# An antibody Fv against a bacterial nucleotidyl transferase domain protein, substitution by substitution

The target was a polymerase nucleotidyl transferase domain-containing protein from Candidatus Shapirobacteria.

Target sequence: MSPNNYYQTLRRFADEIGKHGISIQAMYFFGSRAKGDEKQSSDMDVCVVSPDFSGDRVEDLKQLYKLAGHISLFIEPHSFLPEEFDDKYNFLAQEIKRTGIKII

Starting antibody, heavy and light variable domains: VH: EVQLVESGGGLVQPGGSLRLSCAASGFLFRSYESSWVRQAPGKGLEWVASINPSESKTDYADSVKGRFTISADTSKNTAYLQMNSLRAEDTAVYYCARAYVYFRFFFLWGQGTLVTVSS VL: DIQMTQSPSSLSASVGDRVTITCRASQDISDDLAWYQQKPGKAPKLLIYSADDLLSGVPSRFSGSGSGTDFTLTISSLQPEDFATYYCQQGLSTLFTFGQGTKVEIK

Predicted starting complex, target first:
């Protein structure tokens, strides 16, 4: 998938999320594809940071997967509250900031 | 390209065994639940078994409990269905299918493999 | 177990017709309901999830409605490629169940 293809897909995902009342503080494309270390995978790991998430991980992810289904089956969303994303002891958040591609 | 490919179907006598495989390509075996769904000739869809590999959780339909075992090898991105003590009523096309662990609808299906249990 | 009952079992229709298929659950399943299309010799394809969410790439002539126990799949203007068997499926229970299917045939 070319850079324009994932970018356009993730911008559409961001628009869908906004339509459903979740304001996006940040969105990152991350994982092996974002690092250029692809393994023949079409999955798009996507970090969504929003103060509007409930904080219940299961419910927040179910909502994101529901919205992703309108856009692409290959979006694998990850929800973060701003305080979780800013936590220096959150290993995944630190990896995303280090190696991810900022979409928003 | 994302796909699921089943293999291992064939003709087997009653009481026999078969092992079905479902290999996934084009996506990683991370946040998905793997399932087997079968369809007897001319009949509807019947769920058989599911596995959530991250939690080592399996579920079975009553009709196959004790005879069938679902397993997964995440390093090979493959799920398996071990079928023992096969009966004529197990004759069906066996599909593998994937759902998100948070979202229990089958968004991806293989093309199926035929299992025929007959003398 | 949650029983899923579809109605009708089969129907005949012409291209352009509005088609409605119903599915009833034996207990409240909220919106945990999916619809699948299956053509002869092919695997099922997911059309609608969570009762009324249209999967990306599925034509907009397909729509779903309902909550609780009564659900409907509607095809607003039947096309030649829509002649198939349709299944509903509940996703609430760990023991998935499908409806018995509805065959849509050309009149």
């Amino acid at each position: 998938m070319s850079p324009n293809n994932y970018y356009q897909t993730l911008r559409r995902f961001a628009d869908e999320i906004g339509k459903h009342g979740i304001s996006i503080q940040a969105m990152y494309f991350f994982g092996s594809r974002a690092k250029g270390d692809e393994k023949q995978s079409s999955d798009m790991d996507v970090c969504v940071v929003s103060p509007d998430f409930s904080g219940d991980r299961v419910e927040d992810l179910k909502q994101l997967y529901k919205l992703a289904g309108h856009i692409s089956l290959f979006i694998e969303p990850h929800s973060f509250l701003p305080e979780e994303f800013d936590d220096k002891y959150n290993f995944l958040a630190q990896e995303i900031k280090r190696t991810g591609i900022k979409i928003i | 390209e994302v796909q699921l490919v089943e293999s291992g179907g064939g003709l087997v006598q009653p009481g026999g065994s078969l092992r079905l495989s479902c290999a996934a390509s084009g996506f990683l075996f991370r946040s998905y639940e793997s399932s087997w769904v079968r369809q007897a000739p001319g009949k509807g869809l019947e769920w058989v078994a599911s596995i959530n590999p991250s939690e080592s959780k399996t579920d079975y339909a009553d009709s196959v409990k004790g005879r069938f075992t679902i397993s997964a090898d995440t390093s090979k991105n493959t799920a398996y269905l071990q079928m023992n003590s096969l009966r004529a009523e197990d004759t069906a096309v066996y599909y593998c299918a994937r759902a998100y662990v948070y979202f229990r609808f089958f968004f991806l299906w293989g093309q199926g493999t035929l299992v025929t249990v007959s003398s | 177990d949650i029983q899923m009952t579809q109605s009708p079992s089969s129907l005949s229709a012409s291209v352009g017709d509005r088609v409605t298929i119903t599915c009833r659950a034996s207990q409240d399943i909220s919106d945990d309901l999916a619809w699948y299309q299956q053509k002869p010799g092919k695997a099922p394809k997911l059309l609608i999830y969570s009762a009324d969410d249209l999967l990306s790439g599925v034509p907009s002539r397909f729509s779903g409605s309902g909550s609780g126990t009564d659900f409907t799949l509607t095809i607003s203007s039947l096309q030649p490629e829509d002649f198939a068997t349709y299944y509903c499926q509940q996703g609430l229970s760990t023991l998935f169940t499908f409806g018995q299917g509805t065959k849509v045939e050309i009149k």

Every structure here was modelled, and whether a substitution strengthened, weakened or preserved binding was judged by computation, not measured at the bench.

## L:S56D

Binder residues carry the prefix H: or L: and are counted straight along each chain. The first substitution, in the second light-chain loop, was L:S56D, and it seemed to hurt predicted binding. The serine had paired backbone to backbone with target G69, rested against H70 and I71, and used its side chain to hydrogen-bond the backbone of I71. The aspartate kept all of that except the side-chain bond to I71. A larger, charged group was probably a poor stand-in for a small hydroxyl here. L:S56 stayed.

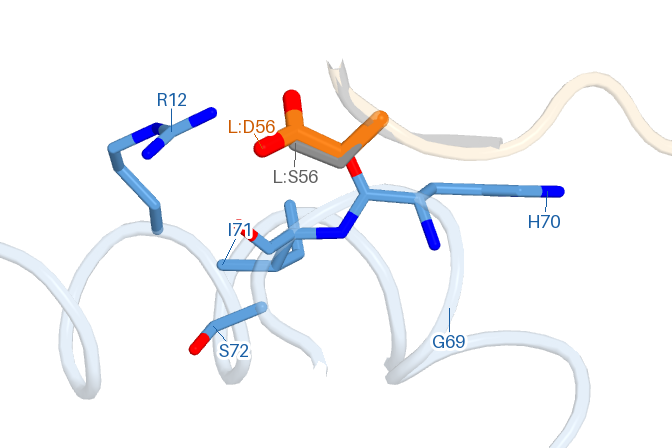
L:S56D beside target residues G69, H70 and I71, with the old side chain in gray, the new one in orange and the target in blue. Each close-up shows one of several predicted models, with close polar atoms joined by dashes; only those that persist from model to model count as bonds in the text.

## H:Y32L

Next came H:Y32L, in the first heavy-chain loop. In simulations of the complex, this design bound about as favorably as the working design. The tyrosine had only grazed target D43, and the leucine made no lasting contact at all. With so little there to lose, a flat result was perhaps unsurprising. The tyrosine was kept.

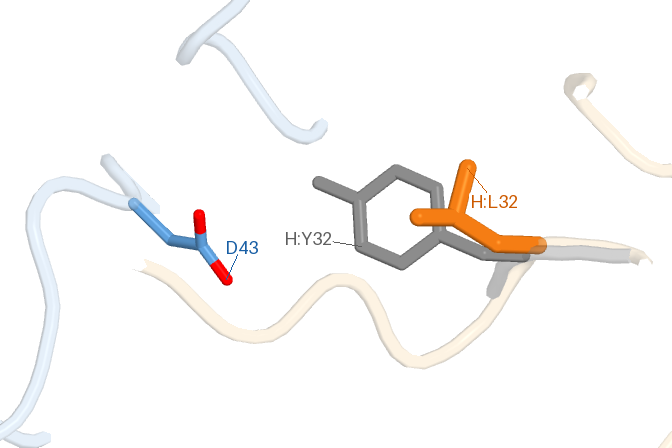
H:Y32L near target D43.

## H:F106L

H:F106L sat in the third heavy-chain loop. Binding-wise, the design was predicted to be improved, and it became the new working design. Yet neither the phenylalanine nor the leucine held any steady contact with the target. Elsewhere, the model even lost a backbone hydrogen bond from H:G26 to target S42 and a salt bridge from H:R30 to D45. The contacts simply didn't explain the gain.

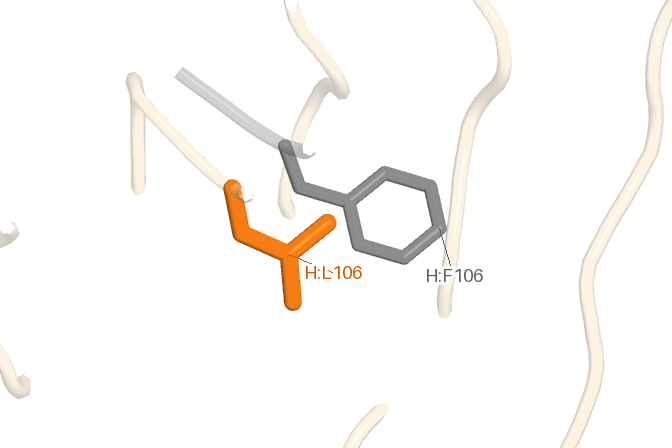
H:F106L, with no target residue close enough to be drawn.

## H:E55S

H:E55S, in the second heavy-chain loop, was a change for which the computed verdict was a decrease in binding. Again, neither side chain steadily touched the target. The one recorded loss was at a distance, where H:F103 no longer packed against target K62. That is a thin basis for a mechanism, so the cause stayed open, and so did the glutamate's role. H:E55 remained in place.

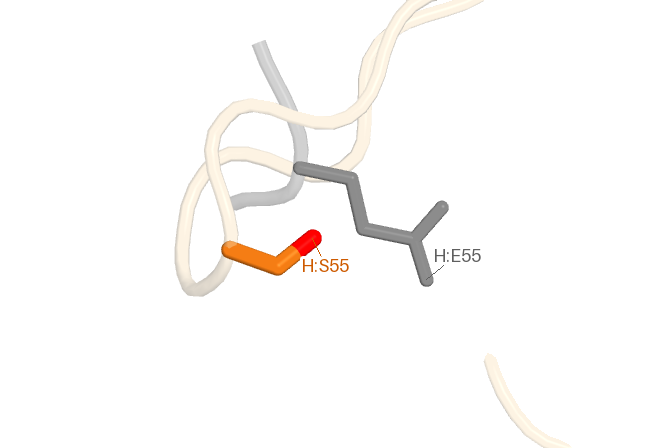
H:E55S, with no target residue close enough to be drawn.

## H:F103L

Back in the third heavy-chain loop, H:F103L presumably left the binder on par with the working design. Both side chains packed against the same three target residues: K62, Y65 and K66. Around them, contacts were traded. H:G26 and H:R30 regained their bonds to S42 and D45, and L:D32 formed a salt bridge with K62, while L:D53 lost its salt bridge with K66. Leucine is smaller than phenylalanine but still nonpolar, which may be why it served equally well. This design was not carried forward.

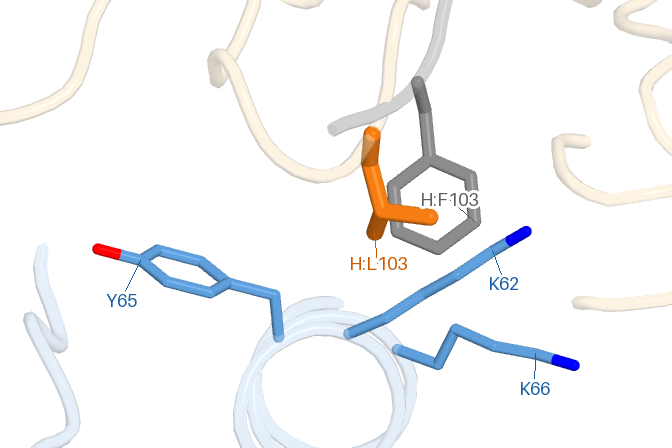
H:F103L against target residues K62, Y65 and K66.

## H:L28S, H:Y32K, H:Y100N and H:F103L

Four substitutions then arrived together: H:L28S and H:Y32K in the first heavy-chain loop, H:Y100N and H:F103L in the third. The combination was predicted to bind the target more tightly, and all four were carried forward.

H:L28 had hardly met the target, and the serine made no steady contact. H:K32 formed a salt bridge with target D43, where the tyrosine had only brushed past. H:N100 gave up the tyrosine's hydrogen bond to the backbone of Y65 and its packing on L73, keeping a light touch on Y65. H:L103 held the same three residues as before. Meanwhile H:R98, itself unchanged, gained salt bridges with D43 and E76. New pairings of opposite charge may have helped, but the four came as a package. Only H:F103L had been seen alone, and there it had made no clear difference.

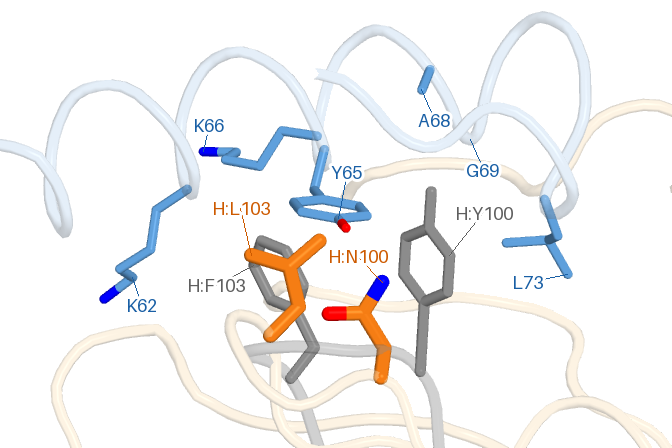
H:F103L and H:Y100N near target residues K62, Y65, K66 and L73.

## L:Y49K

On the light chain, at a framework position bordering the second loop, came L:Y49K. The change seemed to hurt, by prediction. The tyrosine side chain had hydrogen-bonded the backbones of target K66 and H70 while packing on K66 and G69. The lysine kept only packing, on G69 and L73, and the backbone pairing between L:S56 and G69 disappeared too. A positive charge close to the target's own K66 was likely unwelcome. The tyrosine stayed.

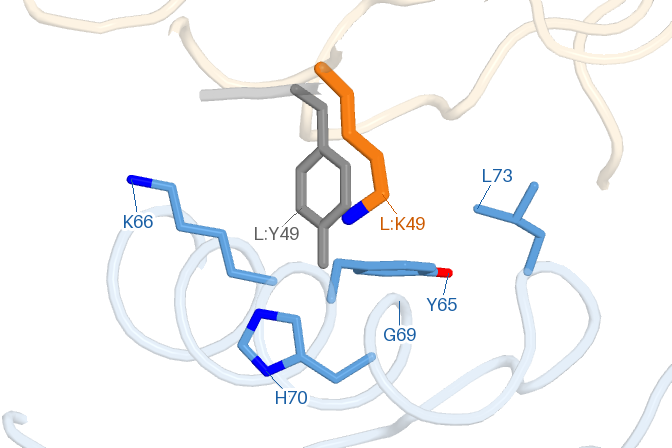
L:Y49K near target residues K66, G69, H70 and L73.

## L:L55A

L:L55A trimmed a side chain in the second light-chain loop. In the modelled complex, this design bound more favorably than the working design, and the alanine was carried forward. The leucine had packed on target L73; the alanine only skimmed L73 and G69. In exchange, L:L46 now packed on L73, and L:Y49 added a hydrogen bond to the backbone of G69. L:S56 lost its contacts with H70. A smaller side chain may have made room for its neighbors to settle closer.

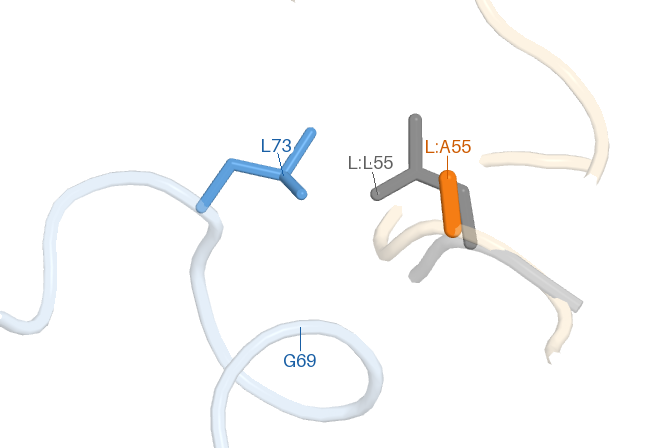
L:L55A near target residues G69 and L73.

## H:G26D, H:R98K, H:F107T and L:L54T

Another group of four followed: H:G26D, H:R98K, H:F107T and L:L54T. Binding-wise, the design was predicted to be impaired. H:D26 lost both backbone hydrogen bonds to target S42. H:T107 merely grazed L73, where the phenylalanine had packed on L73 and F74, and H:F105 also came away from L73. By contrast, H:K98 held the arginine's salt bridges with D43 and E76, and L:T54 touched G69 and H70 as faintly as the leucine had. Less nonpolar surface around L73 is a plausible contributor, though the four can't be separated. None was kept.

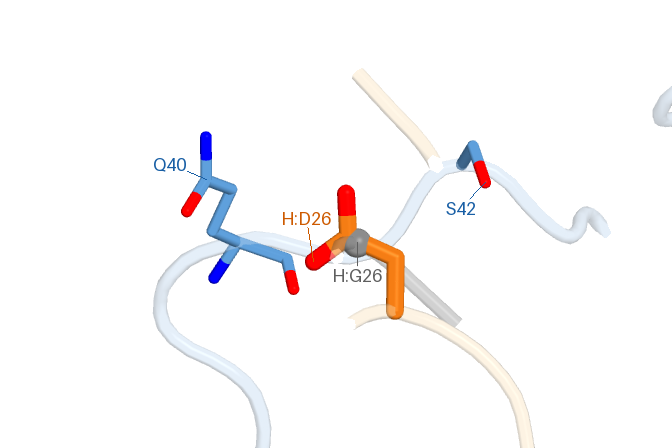
H:G26D near target residues Q40 and S42.

## L:D53L

With L:D53L, in the second light-chain loop, the computed change in binding was essentially none. The aspartate had hydrogen-bonded and packed on target H70. The leucine packed on K66 instead, while L:L54 picked up a backbone hydrogen bond to H70 and L:S56 shifted its packing from I71 to H70. One set of modest contacts seems to have replaced another. The aspartate was retained.

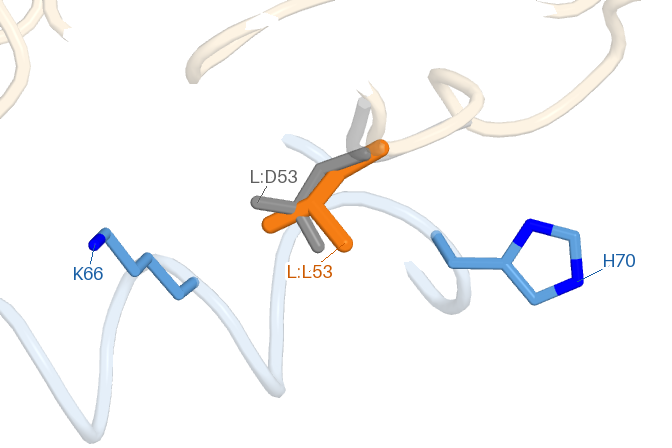
L:D53L near target residues K66 and H70.

## H:R98V, H:L103F, H:F107S and L:Y49R

Next, H:R98V, H:L103F, H:F107S and L:Y49R went in together. This presumably made the binder far inferior to the working design, and the model placed the antibody differently on the target. H:V98 lost the salt bridges with D43 and E76, as an uncharged side chain must. H:S107 lost its packing on L73 and F74. L:R49 kept a hydrogen bond to the backbone of H70 but not those to K66 and G69. H:F103 still packed on K66, now with G69 and H70. The lost charge pairs probably mattered, but the individual shares are unknown. The working design stood.

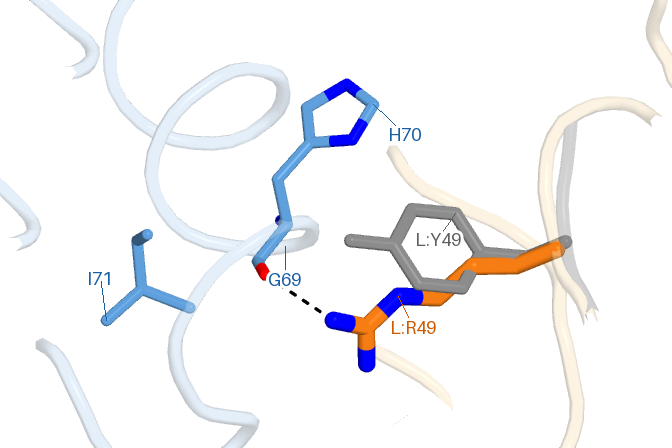
L:Y49R near target residues G69, H70 and I71, with the old binder laid onto the new pose.

## H:Y102E

H:Y102E returned to a single position in the third heavy-chain loop. It was predicted to bind the target just like the working design. The tyrosine had packed on target L61 and Y65; the glutamate kept Y65 and let go of L61. The surviving contact with Y65 may have been enough. The tyrosine stayed.

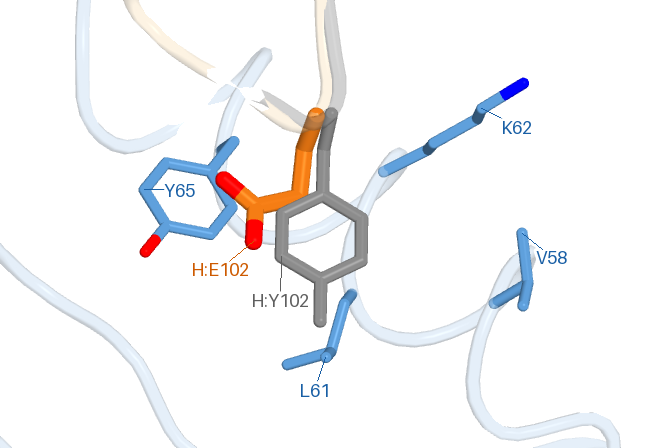
H:Y102E near target residues L61, K62 and Y65.

## H:G26A, H:F27Y, H:L103S and H:F105Y

Then came H:G26A, H:F27Y, H:L103S and H:F105Y. As a set, they seemed to hurt badly, again by prediction. H:A26 lost the backbone bonds to target S42, and H:Y27 lost even the phenylalanine's faint contacts nearby. H:S103 just touched Y65, having given up the packing on K62 and K66, and H:Y105 only skimmed Y65 and L73. H:R98 also lost both salt bridges. A small, polar serine was probably a weak replacement for leucine, but it wasn't tested apart from the others. All four were dropped.

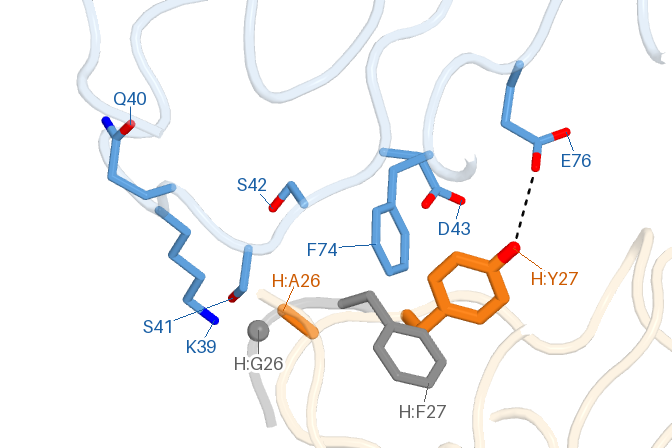
H:G26A and H:F27Y near target residues S41, S42 and D43.

## H:G26E

H:G26E revisited the first heavy-chain loop on its own. In simulations, this design bound as favorably as the working design. Both backbone hydrogen bonds to target S42 were still there. Since the backbone makes them, the side chain may matter little as long as they survive. The glycine was kept.

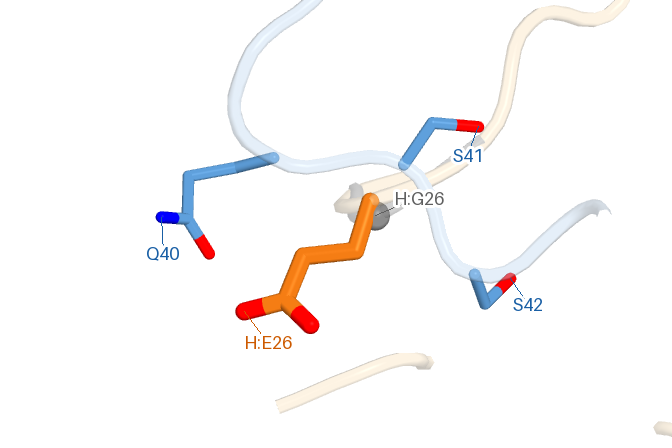
H:G26E near target residues Q40, S41 and S42.

## H:K32Y, H:N100Y, H:L103F and L:F96P

This design combined H:K32Y, H:N100Y, H:L103F and L:F96P, the last in the third light-chain loop. Binding-wise, it was predicted to be severely impaired. On paper that is puzzling. H:Y32 swapped the salt bridge with D43 for hydrogen bonds to D43 and E76, and H:Y100 gained hydrogen bonds to the backbones of Y65 and G69. H:F103 did shrink its packing to K66 alone, and L:L46 left L73. Neither residue at L:96 steadily touched the target. These contacts don't account for so large a drop, and no single substitution can be blamed. None was adopted.

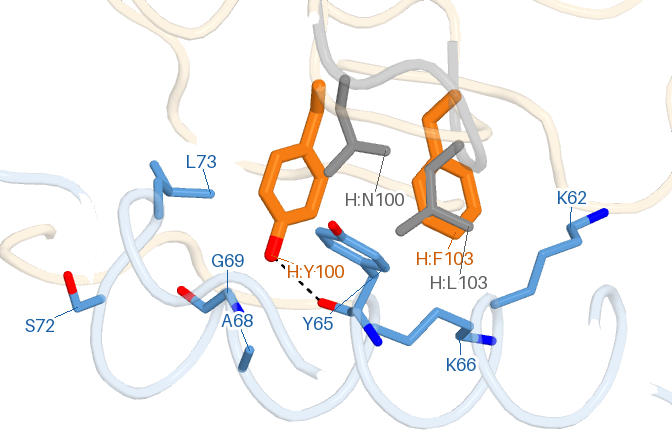
H:N100Y and H:L103F near target residues K62, Y65, K66 and L73.

## H:L103Q

H:L103Q changed that one position by itself, and the computed verdict was a decrease in binding. The leucine had packed on K62, Y65 and K66; the glutamine scarcely reached K62. New salt bridges from L:D31 to K62 and from L:D52 to K66 didn't make up for it. A polar side chain was likely a poor fit for a spot that had accepted both leucine and phenylalanine. The leucine stayed.

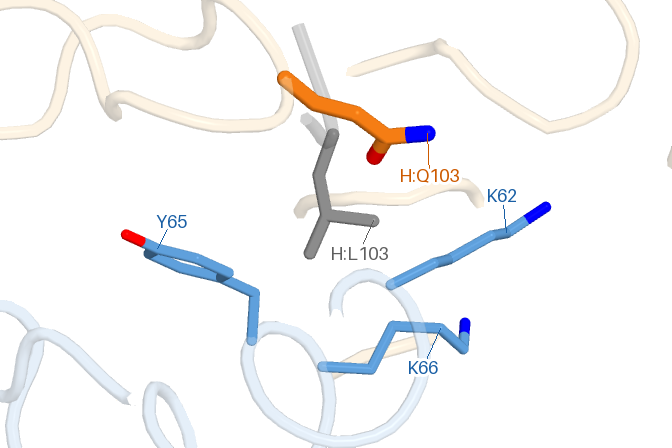
H:L103Q near target residues K62, Y65 and K66.

## The overall best

The best design overall was the one reached with L:L55A. It also carried H:F106L, H:L28S, H:Y32K, H:Y100N and H:F103L, and was predicted to bind far better than the starting antibody.

Best design, heavy and light variable domains: VH: EVQLVESGGGLVQPGGSLRLSCAASGFSFRSKESSWVRQAPGKGLEWVASINPSESKTDYADSVKGRFTISADTSKNTAYLQMNSLRAEDTAVYYCARANVYLRFLFLWGQGTLVTVSS VL: DIQMTQSPSSLSASVGDRVTITCRASQDISDDLAWYQQKPGKAPKLLIYSADDLASGVPSRFSGSGSGTDFTLTISSLQPEDFATYYCQQGLSTLFTFGQGTKVEIK

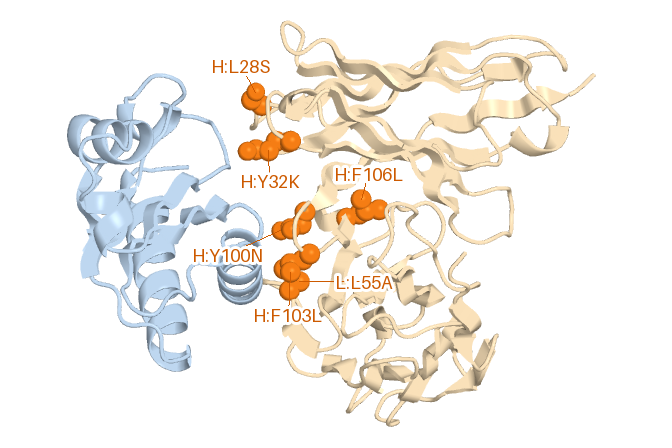
The whole final complex, with the target in pale blue, the binder in pale orange and the side chains that differ from the start as orange spheres.

## What this target wants from a binder

The predictions favored a nonpolar side chain at H:103, set against K62, Y65 and K66. Leucine and phenylalanine were equivalent when compared directly, and glutamine alone was worse. Around L73 and F74, aromatic H:F105 and H:F107 supplied nonpolar contact; their polar replacements appeared only in losing groups, so that lesson is softer.

Near D43 and E76, they favored positive charge at H:98, with H:K32 as a possible partner. Neither was isolated, and lysine at H:98 kept the same salt bridges in the model.

On the light chain, L:Y49 and L:S56 reached the target backbone between K66 and I71. Keep the tyrosine, avoiding lysine and probably arginine, and keep the small, neutral serine rather than aspartate. At L:55, small alanine was favored over leucine.

Some positions looked forgiving: H:102 took tyrosine or glutamate, L:53 aspartate or leucine, and H:26 glycine or glutamate, with the backbone bonds to S42 intact. Finally, H:L106 and H:E55 were favored without steadily touching the target, a reminder that contacts don't tell the whole story.